# Reading a nanobody interface with a Veillonella GIY-YIG protein

The target is a GIY-YIG domain-containing protein from Veillonella: MSQFYTYMVECADGSLYTGWTVDLKQRVAAHNGEIPGGSKYTRTRRPVSLVWFTAFDRKQDAQSMEYQVKRMPREQKRALVAAFAKANPTLIDDILQGV

The starting nanobody is: QLQLVESGGGLVQAGGSLRLSCTASGSSFYMGWFRQGPGKEREFVASILDDGDSTYYVDSVKGRFTISRDNAKNTLYLQMNSLKSEDTAVYYCAAIFLVRGIVTLHWGKGTRVTVSS

Co-folded model of the target and the binder:
Amino acid sequence: MSQFYTYMVECADGSLYTGWTVDLKQRVAAHNGEIPGGSKYTRTRRPVSLVWFTAFDRKQDAQSMEYQVKRMPREQKRALVAAFAKANPTLIDDILQGV
Amino acid sequence: QLQLVESGGGLVQAGGSLRLSCTASGSSFYMGWFRQGPGKEREFVASILDDGDSTYYVDSVKGRFTISRDNAKNTLYLQMNSLKSEDTAVYYCAAIFLVRGIVTLHWGKGTRVTVSS
């Protein structure tokens, strides 16, 4: 069953990029230039690492969350990332290794 | 297993106030309110992290709505003041939980708010 994700990656300069995707591994690989795609913003700020995500059943919900997170002040984005990491210390590694 | 139960919705005159509550069966680092107006997609309203202080609001409700939580009771609140007709919607409590190795946003059944002129 397809899932839709809203996510943030942290760039090499410490900045945060927000997006949505159906495939977190492919999207992070694209941002890092390992496959085609990515974005203009992350291309000059590699490597990037996945630091936050959540899943939705519907694309519209993932897009709505992306829009709202993207507009958050940097301090609030950082708080969301920190709370996620505290609550889910191994989840990023687990999702990126394909399990 | 996981439940989110909203309450406090109702009919209110424009300019009035309502306080919504949501009781969760477990704790979450992220809780929030979303709403779905007639014929519209569900949209974000406000969120709060488990520190009780990291809050964020959609622009259309800033200064009018206040989100808060009581972690001891696993309860989320939304104080809605200066209500307008465009605030008419079903309001959903939401929380992020880890289920089968994936964090997903879970929804309650919603509570209806109707703002009449």

The site combines a target strand, Trp52 to Phe56, with helices carrying Met65, Ala79, Leu80, Ala83, Phe84 and Leu91. The binder's third complementarity-determining region (CDR3) pairs backbone to backbone with the strand, while CDR1, CDR2 and framework residues meet the helices. Numbering is sequential along each chain and follows no antibody scheme.

All structures and binding outcomes here are computed predictions, not measurements. Each step makes one or more swaps in the template, the best binder so far, and is compared with it.

## CDR3 along the strand, and its neighbours

Binder Leu105 packs against target Phe56 and shares a backbone hydrogen bond with Ala55. Does Leu105Phe send predicted binding up or down, or leave it flat?

Up, by a large margin, and this variant becomes the template. Phe105 keeps those contacts and also reaches target Met65, although binder Tyr56 loses target Gln68. The ring probably anchors CDR3 by bridging strand and helix.

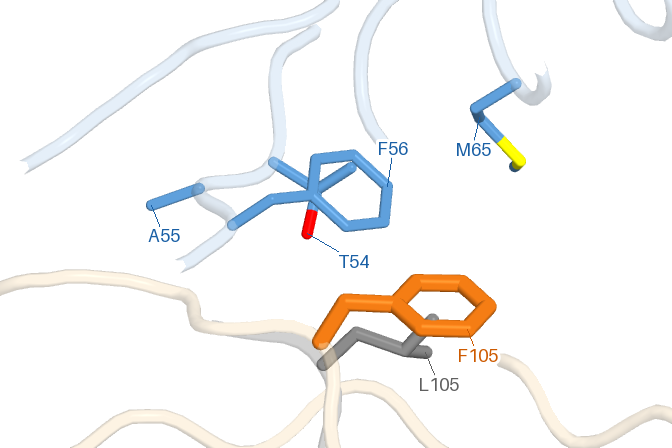
Leu105Phe is shown with the old side chain gray, the new one orange, and target Thr54, Ala55, Phe56 and Met65 blue. Only one of the repeated predictions is pictured each time, with dashes for its possible hydrogen bonds; only those that persist from model to model count as bonds in the text.

Binder Tyr30 and Phe105 both rest against target Met65, and Phe105 also meets target Ala55 and Phe56. Is modelled binding tighter or looser after Tyr30Arg+Phe105Asp?

Much looser. The binder cannot be placed reliably. Charged groups probably suit this nonpolar patch poorly, but neither swap can be blamed alone.

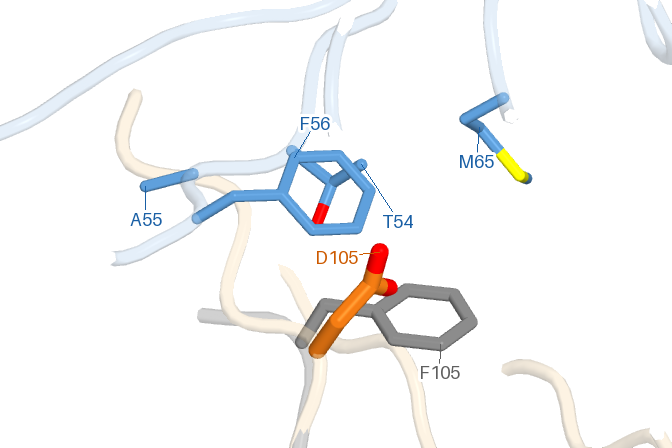
Phe105Asp is laid onto the earlier design's pose, beside target Thr54, Ala55, Phe56 and Met65.

Phe105Tyr adds a hydroxyl to the ring lying against target Phe56 and Met65. In which direction, if any, does computed binding move?

Steeply downward, with no dependable pose. The hydroxyl may crowd the site or become buried without a hydrogen-bonding partner.

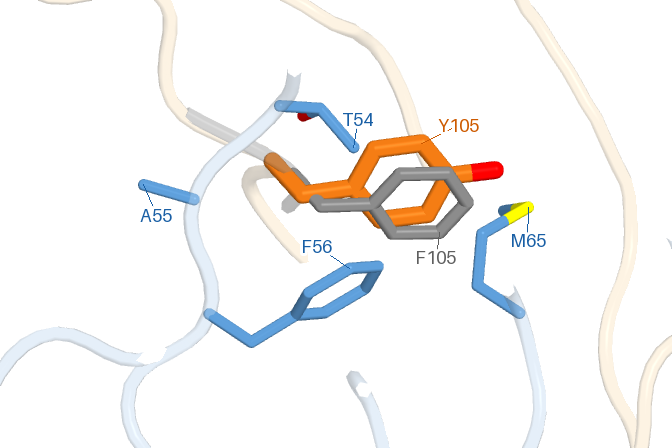
Phe105Tyr appears with target Thr54, Ala55, Phe56 and Met65.

In the template, CDR3 residue Leu98 only grazes target Asn88 and Leu91. Does Leu98Ser help or hurt predicted binding?

It hurts greatly. Ser98 hydrogen-bonds to target Asn88, and binder Val103 and Phe105 gain contact with target Thr54. However, binder Val103 loses target Leu91, and binder Trp107 loses target Asp61. The loop may settle differently, at a cost the new bond does not repay.

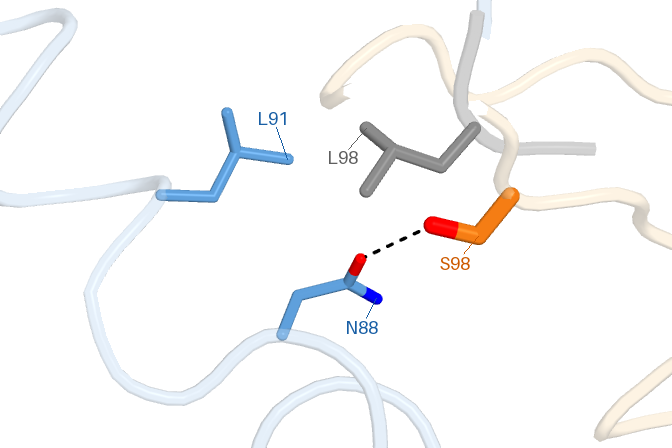
Leu98Ser appears with target Asn88 and Leu91.

Binder Val103 sits against target Phe53, Phe84 and Leu91, with its backbone bonded to Ala55. Should Val103Ile get priority when choosing binders to make?

No, expected binding falls sharply, and the binder's placement becomes uncertain. Isoleucine is just one carbon larger, which suggests a hydrophobic pocket that is strict about shape.

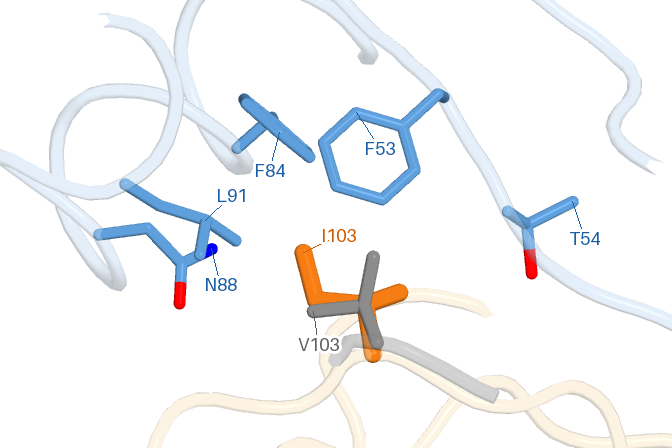
Val103Ile is drawn among target Phe53, Thr54, Phe84, Asn88 and Leu91.

Binder Tyr30 in CDR1 touches target Met65, while Gly101 in CDR3 brushes target Leu91 and Ile95. Is predicted binding up, down or flat with Tyr30Trp+Gly101Pro?

Down. Trp30 keeps target Met65 and adds Leu80, and Pro101 makes the same faint contacts as glycine. These contacts do not explain the loss, which could come from either swap.

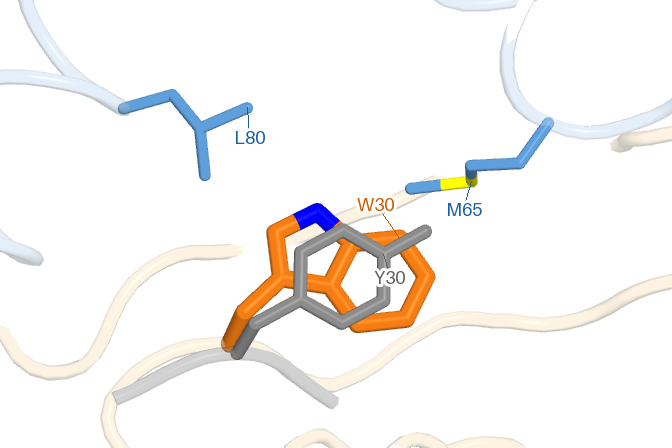
Tyr30Trp appears with target Met65 and Leu80.

Binder Leu98 skims target Asn88 and Leu91, and binder Phe105 engages target Ala55, Phe56 and Met65. Does Leu98Asp+Phe105Tyr make modelled binding tighter or looser?

Far looser, and no trustworthy pose emerges. Phe105Tyr causes a large drop by itself, so this step says little about aspartate at position 98.

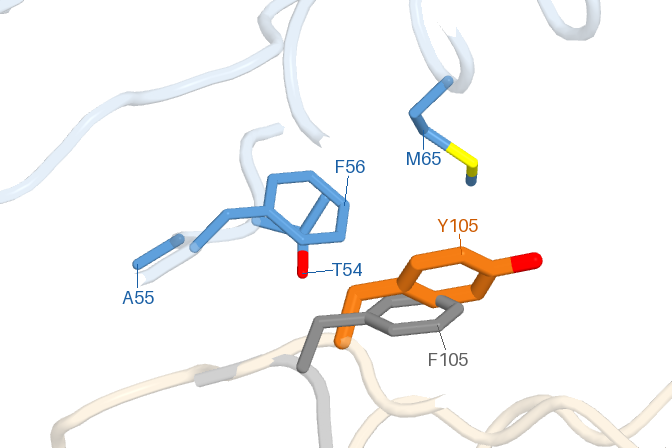
Phe105Tyr is drawn beside target Thr54, Ala55, Phe56 and Met65.

Binder Val99 has no consistent contact with the target, while Val103 occupies the pocket of target Phe53, Phe84 and Leu91. Which way, if either, does Val99Leu+Val103Pro shift computed binding?

Upward, and both swaps join the template. Pro103 keeps the pocket contacts and the backbone bond with target Ala55, and adds a backbone hydrogen bond to Thr54. Leu99 still finds no steady partner. Proline may hold the loop in a shape suited to the strand, but its effect cannot be separated from that of Leu99.

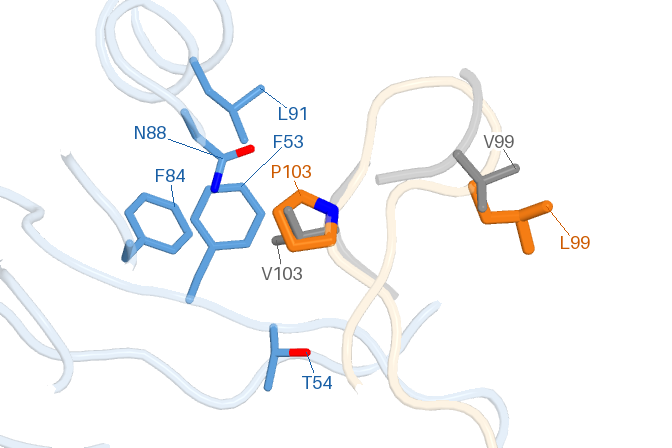
Val99Leu+Val103Pro appears with target Phe53, Thr54, Phe84, Asn88 and Leu91.

## CDR1 against the helices

Binder Tyr30 leans on target Met65, and binder Leu98 now grazes only target Asn88. Does Tyr30Arg+Leu98Val deserve priority?

No, predicted binding drops a long way, leaving no reliable pose to inspect. Arg30 again accompanies a large loss, hinting that charge is unwelcome there, but again it is not tested alone.

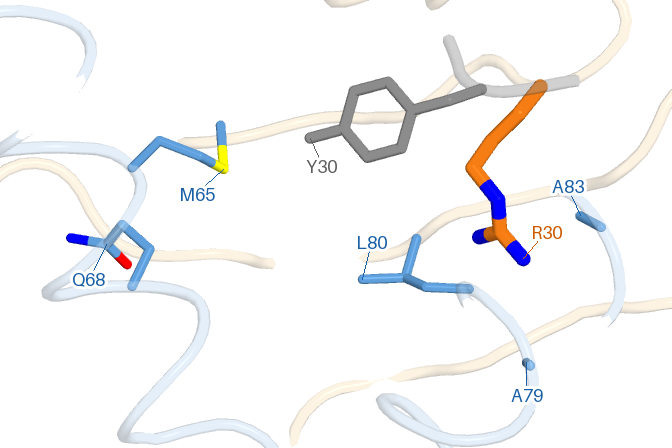
Tyr30Arg is drawn with target Met65, Gln68, Ala79, Leu80 and Ala83.

Binder Phe29 lies across target Ala83, Phe84 and Ala87. Does expected binding go up, go down or stay flat with Phe29Tyr?

Up, and the swap is carried into the template. Tyr29 preserves the packing and adds a hydrogen bond to target Trp52, while binder Ile96 loses target Thr54. The gain probably arises because the hydroxyl finds a partner while the ring keeps its nonpolar seat.

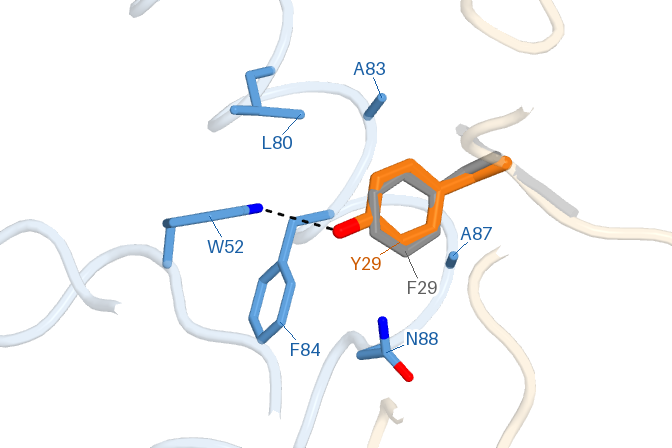
Phe29Tyr appears with target Trp52, Leu80, Ala83, Phe84, Ala87 and Asn88.

## The rim and centre of the CDR3 contact

Binder Ile102 lightly touches target Tyr5, Phe53, Ala55 and Ile95. Is modelled binding tighter or looser after Ile102Val?

Neither, really, so the template keeps isoleucine. Val102 no longer reaches target Ile95, and binder Ile96 regains target Thr54. The missing carbon probably contributes little at this rim position.

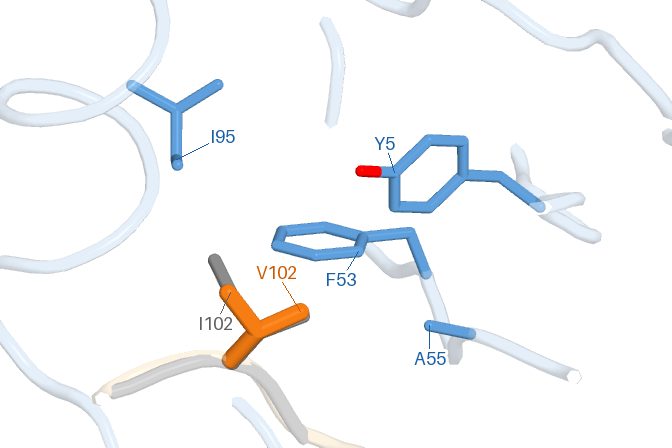
Ile102Val appears with target Tyr5, Phe53, Ala55 and Ile95.

Next to Ile102 and its light contacts, binder Pro103 nestles against target Phe53, Phe84 and Leu91. In which direction, if any, does Ile102Phe+Pro103Gln move predicted binding?

Far downward. Phe102 brushes only target Tyr5. Gln103 keeps the backbone bonds and meets target Asn88 and Leu91, but leaves Phe53 and Phe84. Binder Thr104 loses target Ala55, while binder Ile96 regains target Thr54. Lost packing in the aromatic pocket is a plausible cause, though the bulkier Phe102 may contribute.

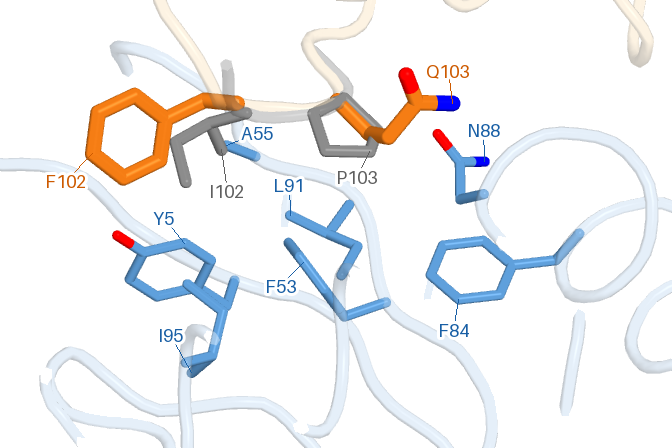
Ile102Phe+Pro103Gln is drawn with target Tyr5, Phe53, Ala55, Phe84, Asn88, Leu91 and Ile95.

Binder Leu98 makes only glancing contact with target Asn88. Does Leu98Asn help or hurt computed binding?

Neither, and leucine stays. Asn98 hydrogen-bonds to target Asn88, and binder Ile96 picks up target Thr54. Serine bonds to the same residue in an earlier template yet fares far worse, so that bond alone does not seem to decide the outcome.

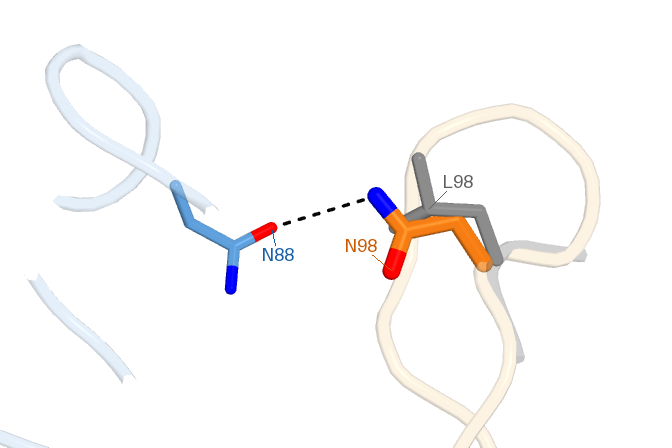
Leu98Asn appears beside target Asn88.

Binder Phe105 now packs against target Thr54, Phe56 and Met65, with its backbone paired to Ala55. Should Phe105Thr be prioritized?

There is no particular reason to, since predicted binding is about the same, and the template keeps phenylalanine. Thr105 gives up target Met65, retains Ala55 and Phe56, and hydrogen-bonds to Thr54 through both side chain and backbone. Elsewhere, binder Arg42 gains a backbone hydrogen bond to target Ser64, binder Ile96 meets target Thr54, and binder Tyr29 loses target Ala87. The new polar bonds may make up for the missing ring.

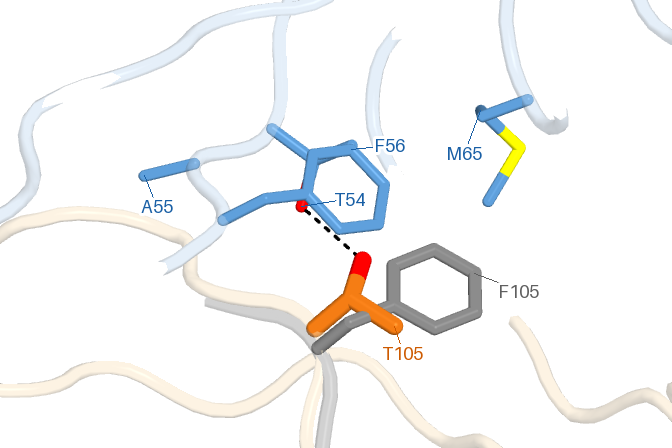
Phe105Thr appears with target Thr54, Ala55, Phe56 and Met65.

## CDR2 and the surrounding loops

Leu49, in the binder's CDR2, rests on target Ala79 and Leu80. Is modelled binding up, down or flat with Leu49Met?

Down. Met49 touches the same residues, while binder Tyr30 gains target Leu80, binder Ile96 gains target Thr54, and binder Tyr29 loses target Ala87. The contacts offer no clear explanation, though flexible methionine may cost more to hold in place.

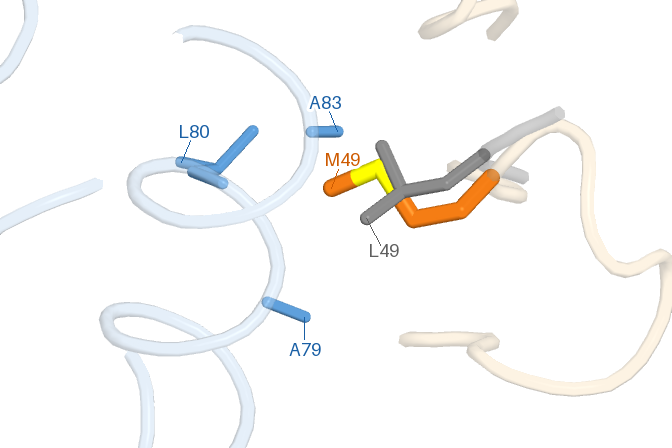
Leu49Met is drawn with target Ala79, Leu80 and Ala83.

Binder Tyr30 contacts target Met65, and binder Ile102 skims target Tyr5, Phe53, Ala55 and Ile95. Is expected binding tighter or looser after Tyr30Lys+Ile102Leu?

Much looser, with no convincing placement of the binder. This fits the idea that a positive charge is a poor replacement for the ring at position 30, although Leu102 may share the blame.

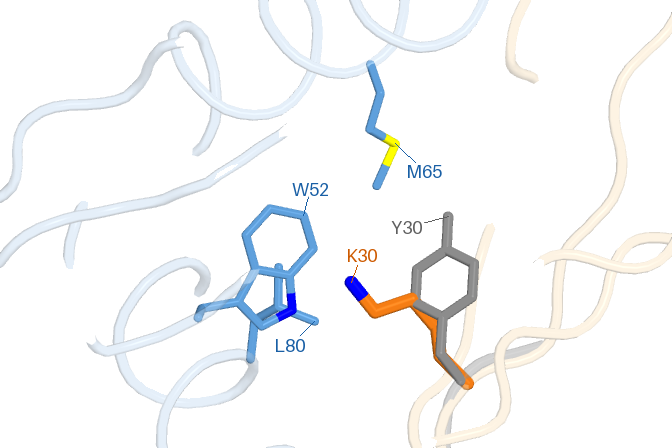
Tyr30Lys is laid onto the earlier design's pose, beside target Trp52, Met65 and Leu80.

## The whole interface

The best design in the series carries Phe29Tyr+Val99Leu+Val103Pro+Leu105Phe. It ranks far above the start in predicted binding, and its interface is modelled with confidence.

Its sequence is: QLQLVESGGGLVQAGGSLRLSCTASGSSYYMGWFRQGPGKEREFVASILDDGDSTYYVDSVKGRFTISRDNAKNTLYLQMNSLKSEDTAVYYCAAIFLLRGIPTFHWGKGTRVTVSS

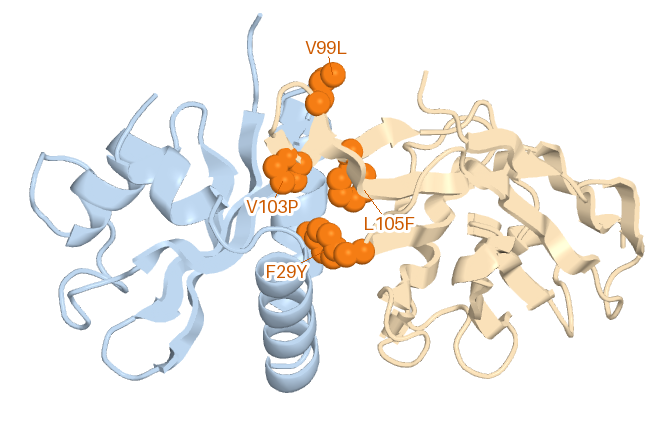
The final complex shows the target in pale blue and the binder in pale orange, with side chains that differ from the start as orange spheres.

The predictions favor a CDR3 whose backbone pairs with target Ala55 through binder positions 103 and 105. Position 103 appears to need a compact nonpolar side chain against target Phe53, Phe84 and Leu91, and proline does best, tested together with Leu99. At 105, phenylalanine reaching target Met65 beats leucine, and threonine bonding to target Thr54 does about as well as phenylalanine.

Against the helices, the predictions favor binder Tyr29, which also bonds to target Trp52, along with Tyr30 on target Met65 and Leu49 on target Ala79 and Leu80. Untested contacts complete the interface: binder Arg42 forms a salt bridge with target Asp61, binder Phe44 meets target Gln68, and binder Thr55 and Tyr56 hold the region around target Gln76.

Val102 and Asn98 are tolerated in the binder without predicted gain. The predictions argue against Tyr105, Ile103, Ser98 and Met49 individually. On the weaker evidence of paired swaps, they also discourage charge at binder positions 30 and 105, and glutamine at 103.